Client: The target is an Activator of Hsp90 ATPase homologue 1/2-like C-terminal domain-containing protein from the Microgenomates group, and the binder is a nanobody.

Target: MRQTYLINSPISKVWKALVDPKQIDAWGGGPSKMSDEVGFKFTLWGSQIFGKNLLVSKHKKLVQEWWSGKDRWDEPSTTTFSLSEENGKTKLELVHENVPEKNAKDINSGWKDFYLGPLKQLLEQK

Starting nanobody: QVKLQESGGGLVQPGESLTLSCAVSVRPFPLFGLGWYRQAPGKQREMVASISVFYIKNYLDSVKGRFTVSRDNTKNTVKLQMNSLKPEDTAIYYCNAQRFVGTIEYDYWGQGTQVTVSS

Where is the site?

Consultant: It spans the target's helical stretch from N103 to Y115 and nearby strands and loops, mixing aromatic and charged residues. Numbering is sequential along each chain, with no antibody scheme. All structures and outcomes here are computed, not measured. Each candidate is compared with the template, the best design so far.

Client: The first candidate carries L31Q, F54M and Y55S. L31 touches target G28. In CDR2, F54 nestles among target W45, W66, W111 and Y115, while Y55 lies along the helix and hydrogen-bonds to target D113.

Consultant: Predicted binding is far weaker, and no reliable pose emerges. Losing both aromatic rings plausibly removes much of the interface, though the edits can't be separated.

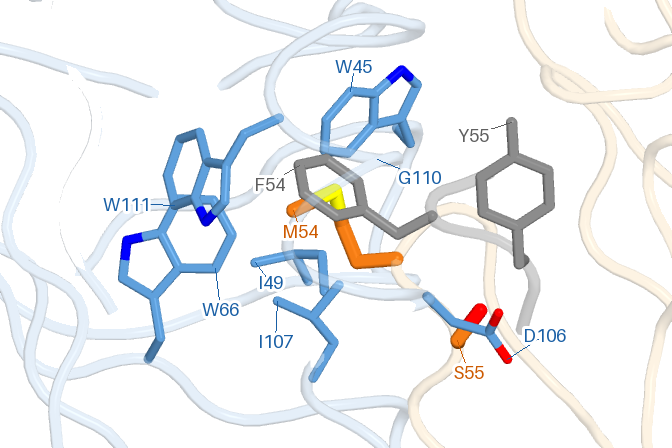
F54M and Y55S near target W45, W66 and D106, with old side chains gray, new ones orange and target residues blue. Only one of the repeated predictions is pictured each time, with dashes for its possible hydrogen bonds; the text follows the consensus of the predictions, so the two can differ.

Client: What about P30T with Y55E? P30, in CDR1, rests against target F114, as does Y55.

Consultant: It underperforms badly in silico, again without a trustworthy pose. Glutamate would put a negative charge near target D106 and D113, which may repel it.

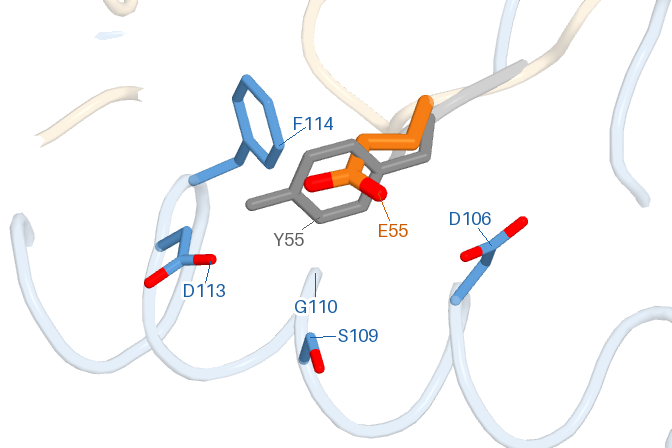
Y55E, laid onto the earlier design's pose, with target D106, D113 and F114.

Client: Next come F32V, G33E and I56F. F32 and G33 in CDR1 have no lasting target contact, and I56 touches target Q48.

Consultant: Predicted binding is stronger, making this the template. V32 meets target Q48, E33 forms a salt bridge with target K70, and F56 spreads across target S68, K70, D71, W73, N103 and I107. Charge pairing and broader packing probably outweigh the losses, which include S52's hydrogen bond to target Q48.

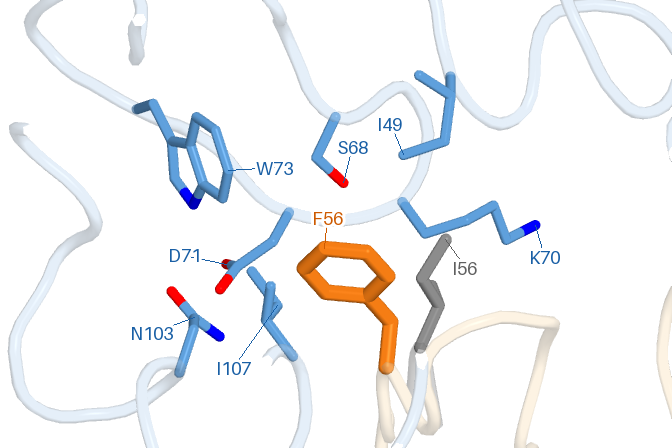
I56F with target S68, K70, W73 and I107.

Client: And P30G with F56Y? P30 now only grazes target G28, and F56 covers that patch around target W73.

Consultant: This one underperforms in silico. G30 makes no lasting contact. Y56 hydrogen-bonds to the target's K70 backbone but leaves W73 and I107, suggesting the hydroxyl draws the ring away from useful hydrophobic packing.

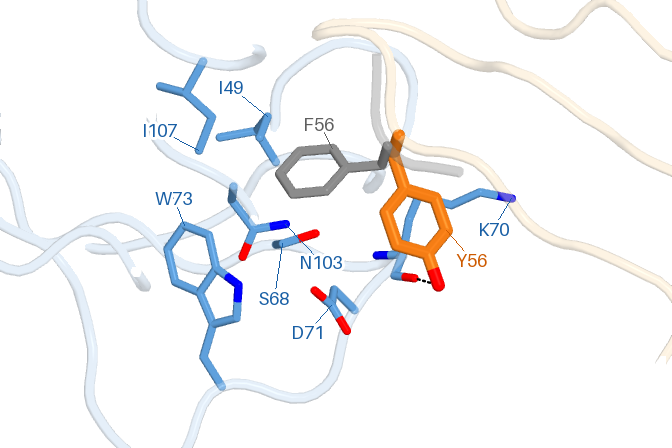
F56Y with target K70, D71, W73 and I107.

Client: Suppose F56Y comes with E33R and F54D, replacing the partner of target K70 and the ring in the aromatic pocket.

Consultant: Predicted binding is much weaker, with no dependable placement. Arginine would face a like charge and aspartate would enter a hydrophobic pocket, so either could be costly.

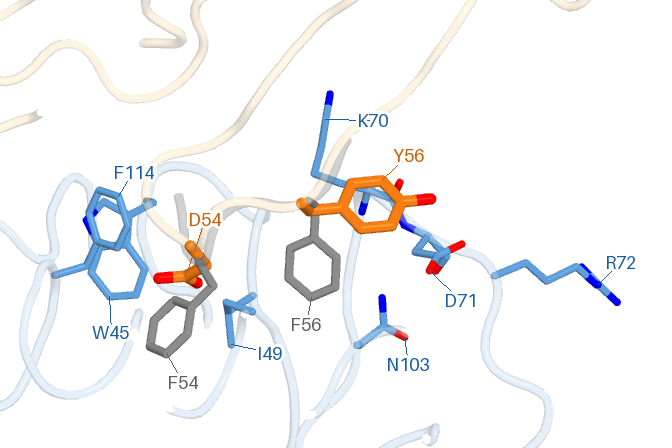
F54D and F56Y, laid onto the earlier design's pose, with target W45, K70 and F114.

Client: How do P30T, S52A and F56L fare? P30 skims target G28, S52 touches target K70, and F56 reaches target W73 and its neighbours.

Consultant: Predicted binding is about the same, so the template stays. T30 has no stable contact, A52 still meets target K70, and L56 retains only target I107. The contacts don't explain why losing so much packing costs so little.

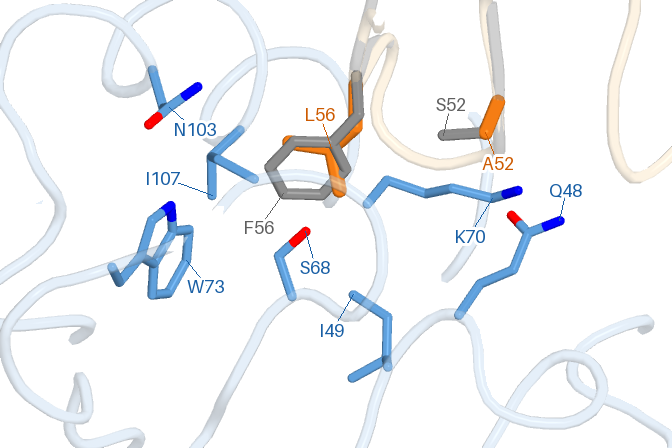
F56L and S52A with target K70, W73 and I107.

Client: Now F54L and F100Q. F54 fills the pocket, and F100 in CDR3 lies against target P31 and G46.

Consultant: The candidate underperforms by a wide margin in silico. L54 keeps target W66, I107 and G110 but loses W45, W111, F114 and Y115, while Q100 hydrogen-bonds to the target's S47 backbone. Leucine seems too small for the pocket, although removing F100's ring may also matter.

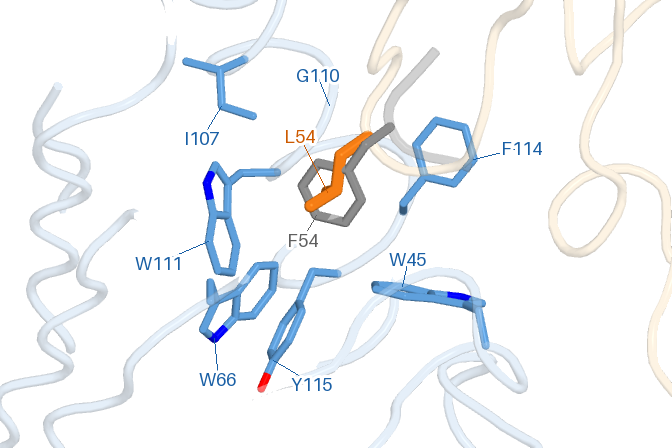
F54L with target W45, W66, W111 and Y115.

Client: Take S52A with N58D. S52 touches target K70, and N58 hydrogen-bonds to that lysine's backbone.

Consultant: There is little change in predicted binding, and neither edit is kept. A52 holds its contact and D58 disengages. Meanwhile, V53 gains a backbone hydrogen bond to target Q48 and F54 regains target I49, so gains and losses may cancel.

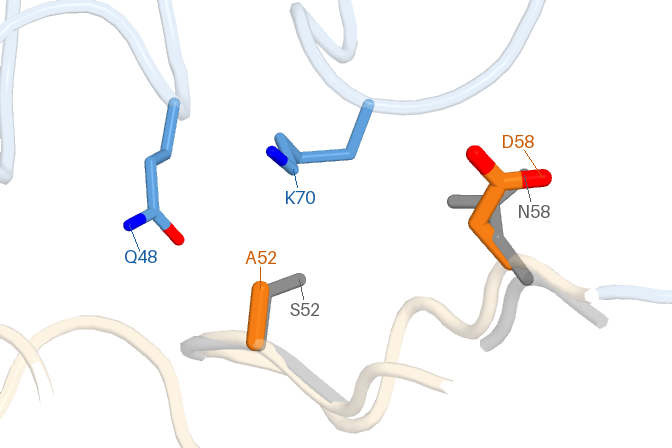
S52A and N58D with target Q48 and K70.

Client: What if S52A, beside target K70, comes with D107E? The binder's D107, in CDR3, has no regular target contact.

Consultant: That outperforms the template in silico and replaces it. E107 stays off the target, A52 touches target K70, and the same V53 and F54 gains appear, now with N58 retained. Alanine may let CDR2 settle more closely, but neither edit is isolated.

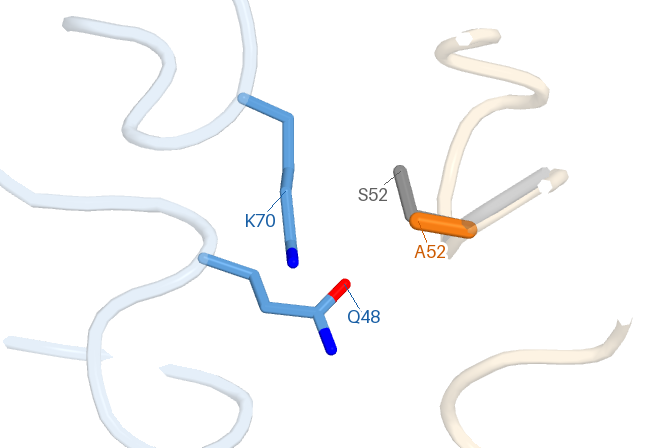
S52A with target Q48 and K70.

Client: Consider E33Y, V53L and F54W. E33 pairs with target K70, V53 meets target W45, Q48 and F114, and F54 occupies the pocket.

Consultant: Predicted binding is far weaker. W54 reaches the same pocket residues, but Y33 loses the salt bridge and L53 loses target Q48. V32's backbone hydrogen bond to that glutamine also disappears. Extra bulk may displace the loops, though tryptophan can't be singled out.

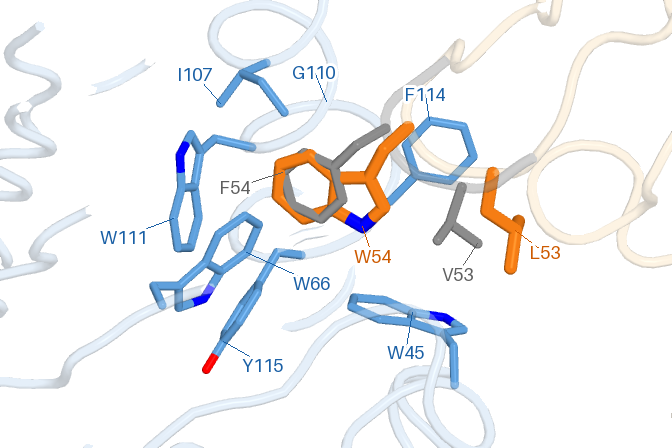
F54W and V53L with target W45, W66, W111 and F114.

Client: Then V32I, E33D and Y55L? V32 touches target W45 and bonds to Q48, E33 pairs with target K70, and Y55 bonds to target D113.

Consultant: In silico, it underperforms heavily. D33 keeps the salt bridge and adds a hydrogen bond to target Q48, but I32 disengages and L55 retains only target D106 and F114. Leucine lacks tyrosine's flat ring and hydroxyl, which probably contributes.

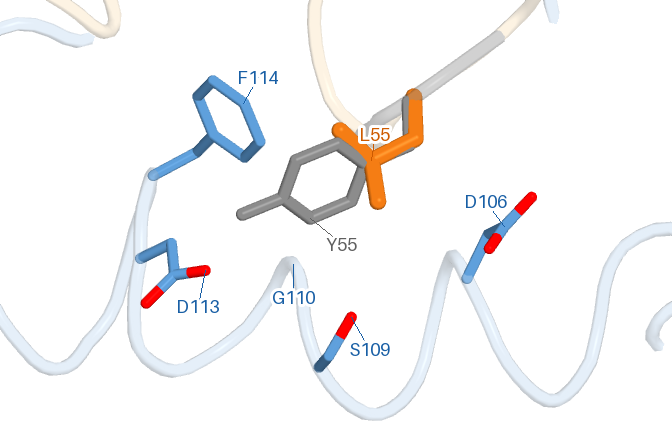
Y55L with target D106, D113 and F114.

Client: Here are F29A in CDR1, plus Q98K and Y106K in CDR3. None of the old residues consistently touches the target.

Consultant: Predicted binding is stronger, and all three edits enter the template. The new residues stay off the target too, so contacts offer no explanation. Loop shape or overall charge might be involved.

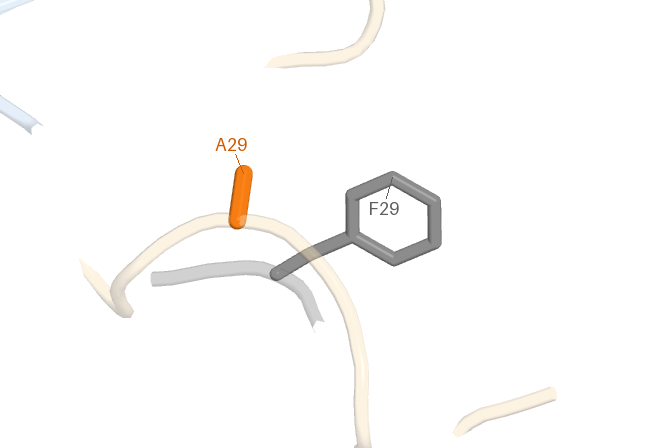
F29A, with no target residue close enough to be drawn.

Client: What of V32I, V53T and Y55R? Both valines touch target W45 and bond to Q48 through their backbones, while Y55 lies over target G110 and bonds to D113.

Consultant: These leave predicted binding weaker. I32 preserves its contacts, T53 adds a hydrogen bond to target Q48, and R55 forms a salt bridge with target D113 and a hydrogen bond to S109. However, R55 leaves target G110, and F54 loses target F114. The polar gains apparently don't repay the lost packing.

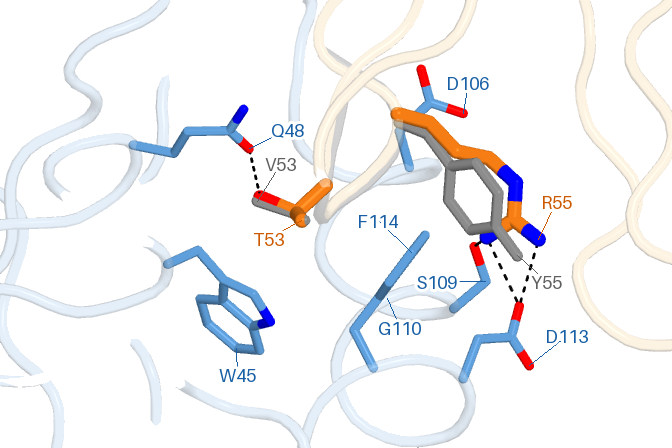
Y55R and V53T with target Q48, S109, D113 and F114.

Client: And V32Y with N58I? V32 meets target W45 and Q48, and N58 bonds to the target's K70 backbone.

Consultant: The pair underperforms in silico. Y32 touches target Q48 without the backbone bond, I58 only brushes target K70, and F54 slips off target F114. Tyrosine may be too bulky here, and isoleucine's side chain can't hydrogen-bond.

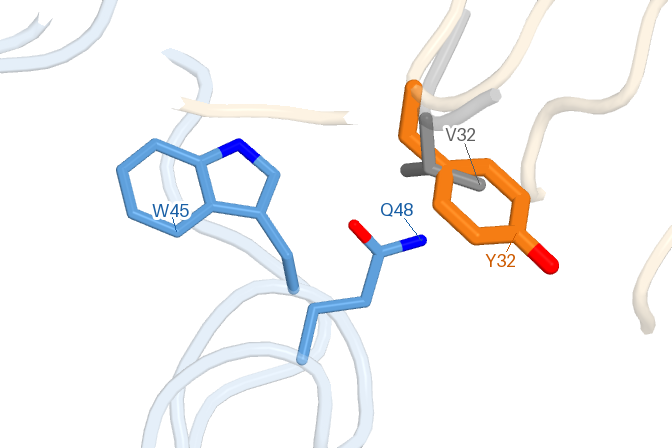
V32Y with target W45 and Q48.

Client: How about P30T and F56L on this template? P30 rests on target G28, and F56 spans the patch around target W73.

Consultant: Predicted binding is weaker. T30 disengages, L56 keeps only target I107, and framework N73 loses target F114. Lost packing is a plausible cause. These edits were neutral alongside S52A earlier, perhaps because alanine offset their cost, whereas this template already has it.

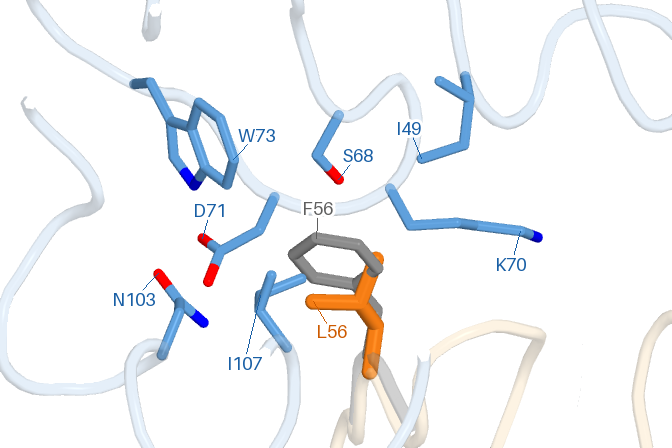
F56L with target K70, W73 and I107.

Client: Another candidate has F54I, Y55F and G102R. F54 sits in the pocket, Y55 bonds to target D113, and G102 in CDR3 grazes target P31.

Consultant: It underperforms sharply in silico and yields no credible pose. Isoleucine may fit the pocket poorly, and phenylalanine lacks the hydroxyl for target D113, but arginine's bulk could also interfere.

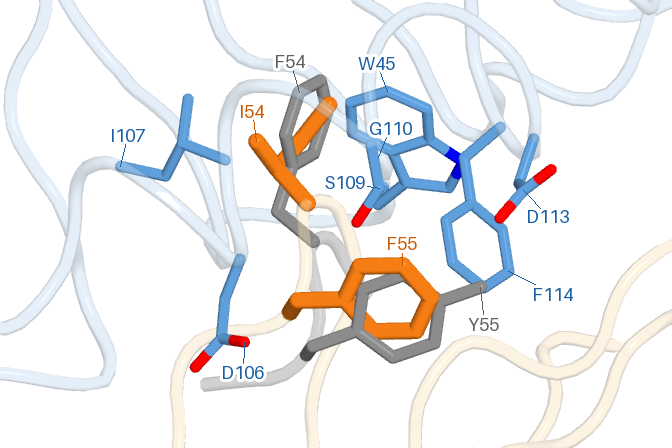
F54I and Y55F with target W45, D113 and F114.

Client: Which design comes out best overall?

Consultant: The one combining F29A, F32V, G33E, S52A, I56F, Q98K, Y106K and D107E. Its predicted binding is far stronger than the start's, and its interface is modelled with confidence.

Final nanobody: QVKLQESGGGLVQPGESLTLSCAVSVRPAPLVELGWYRQAPGKQREMVASIAVFYFKNYLDSVKGRFTVSRDNTKNTVKLQMNSLKPEDTAIYYCNAKRFVGTIEKEYWGQGTQVTVSS

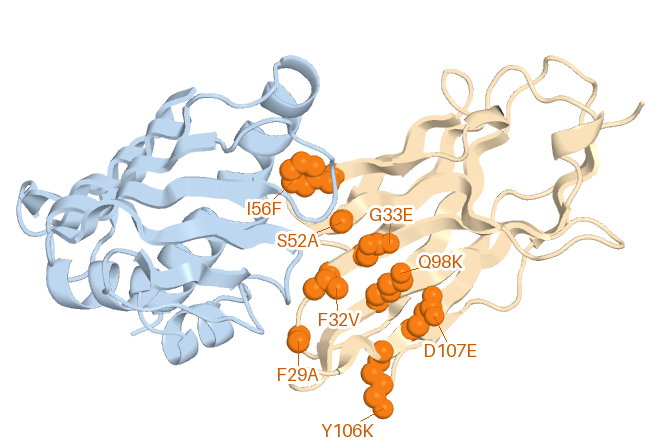
The final complex, with the target pale blue, the binder pale orange and side chains that differ from the start as orange spheres.

Client: So what does this target want from a binder?

Consultant: The predictions favor an aromatic CDR2: F54 in the target's pocket of W45, W66, W111 and Y115, Y55 along the helix bonding to target D113, and F56 against target W73 and I107. Around these, they favor compact V32, A52 and V53, with the valines' backbones bonding to target Q48. E33 and K57 supply opposite charges for target K70 and D106 respectively, N58 bonds to the target's K70 backbone, and F100 covers target P31 and G46.

They disfavor replacing F54 or Y55, removing the negative charge at binder position 33, and trading close packing for extra polar contacts. Since every candidate combines edits, these preferences for individual positions remain inferences.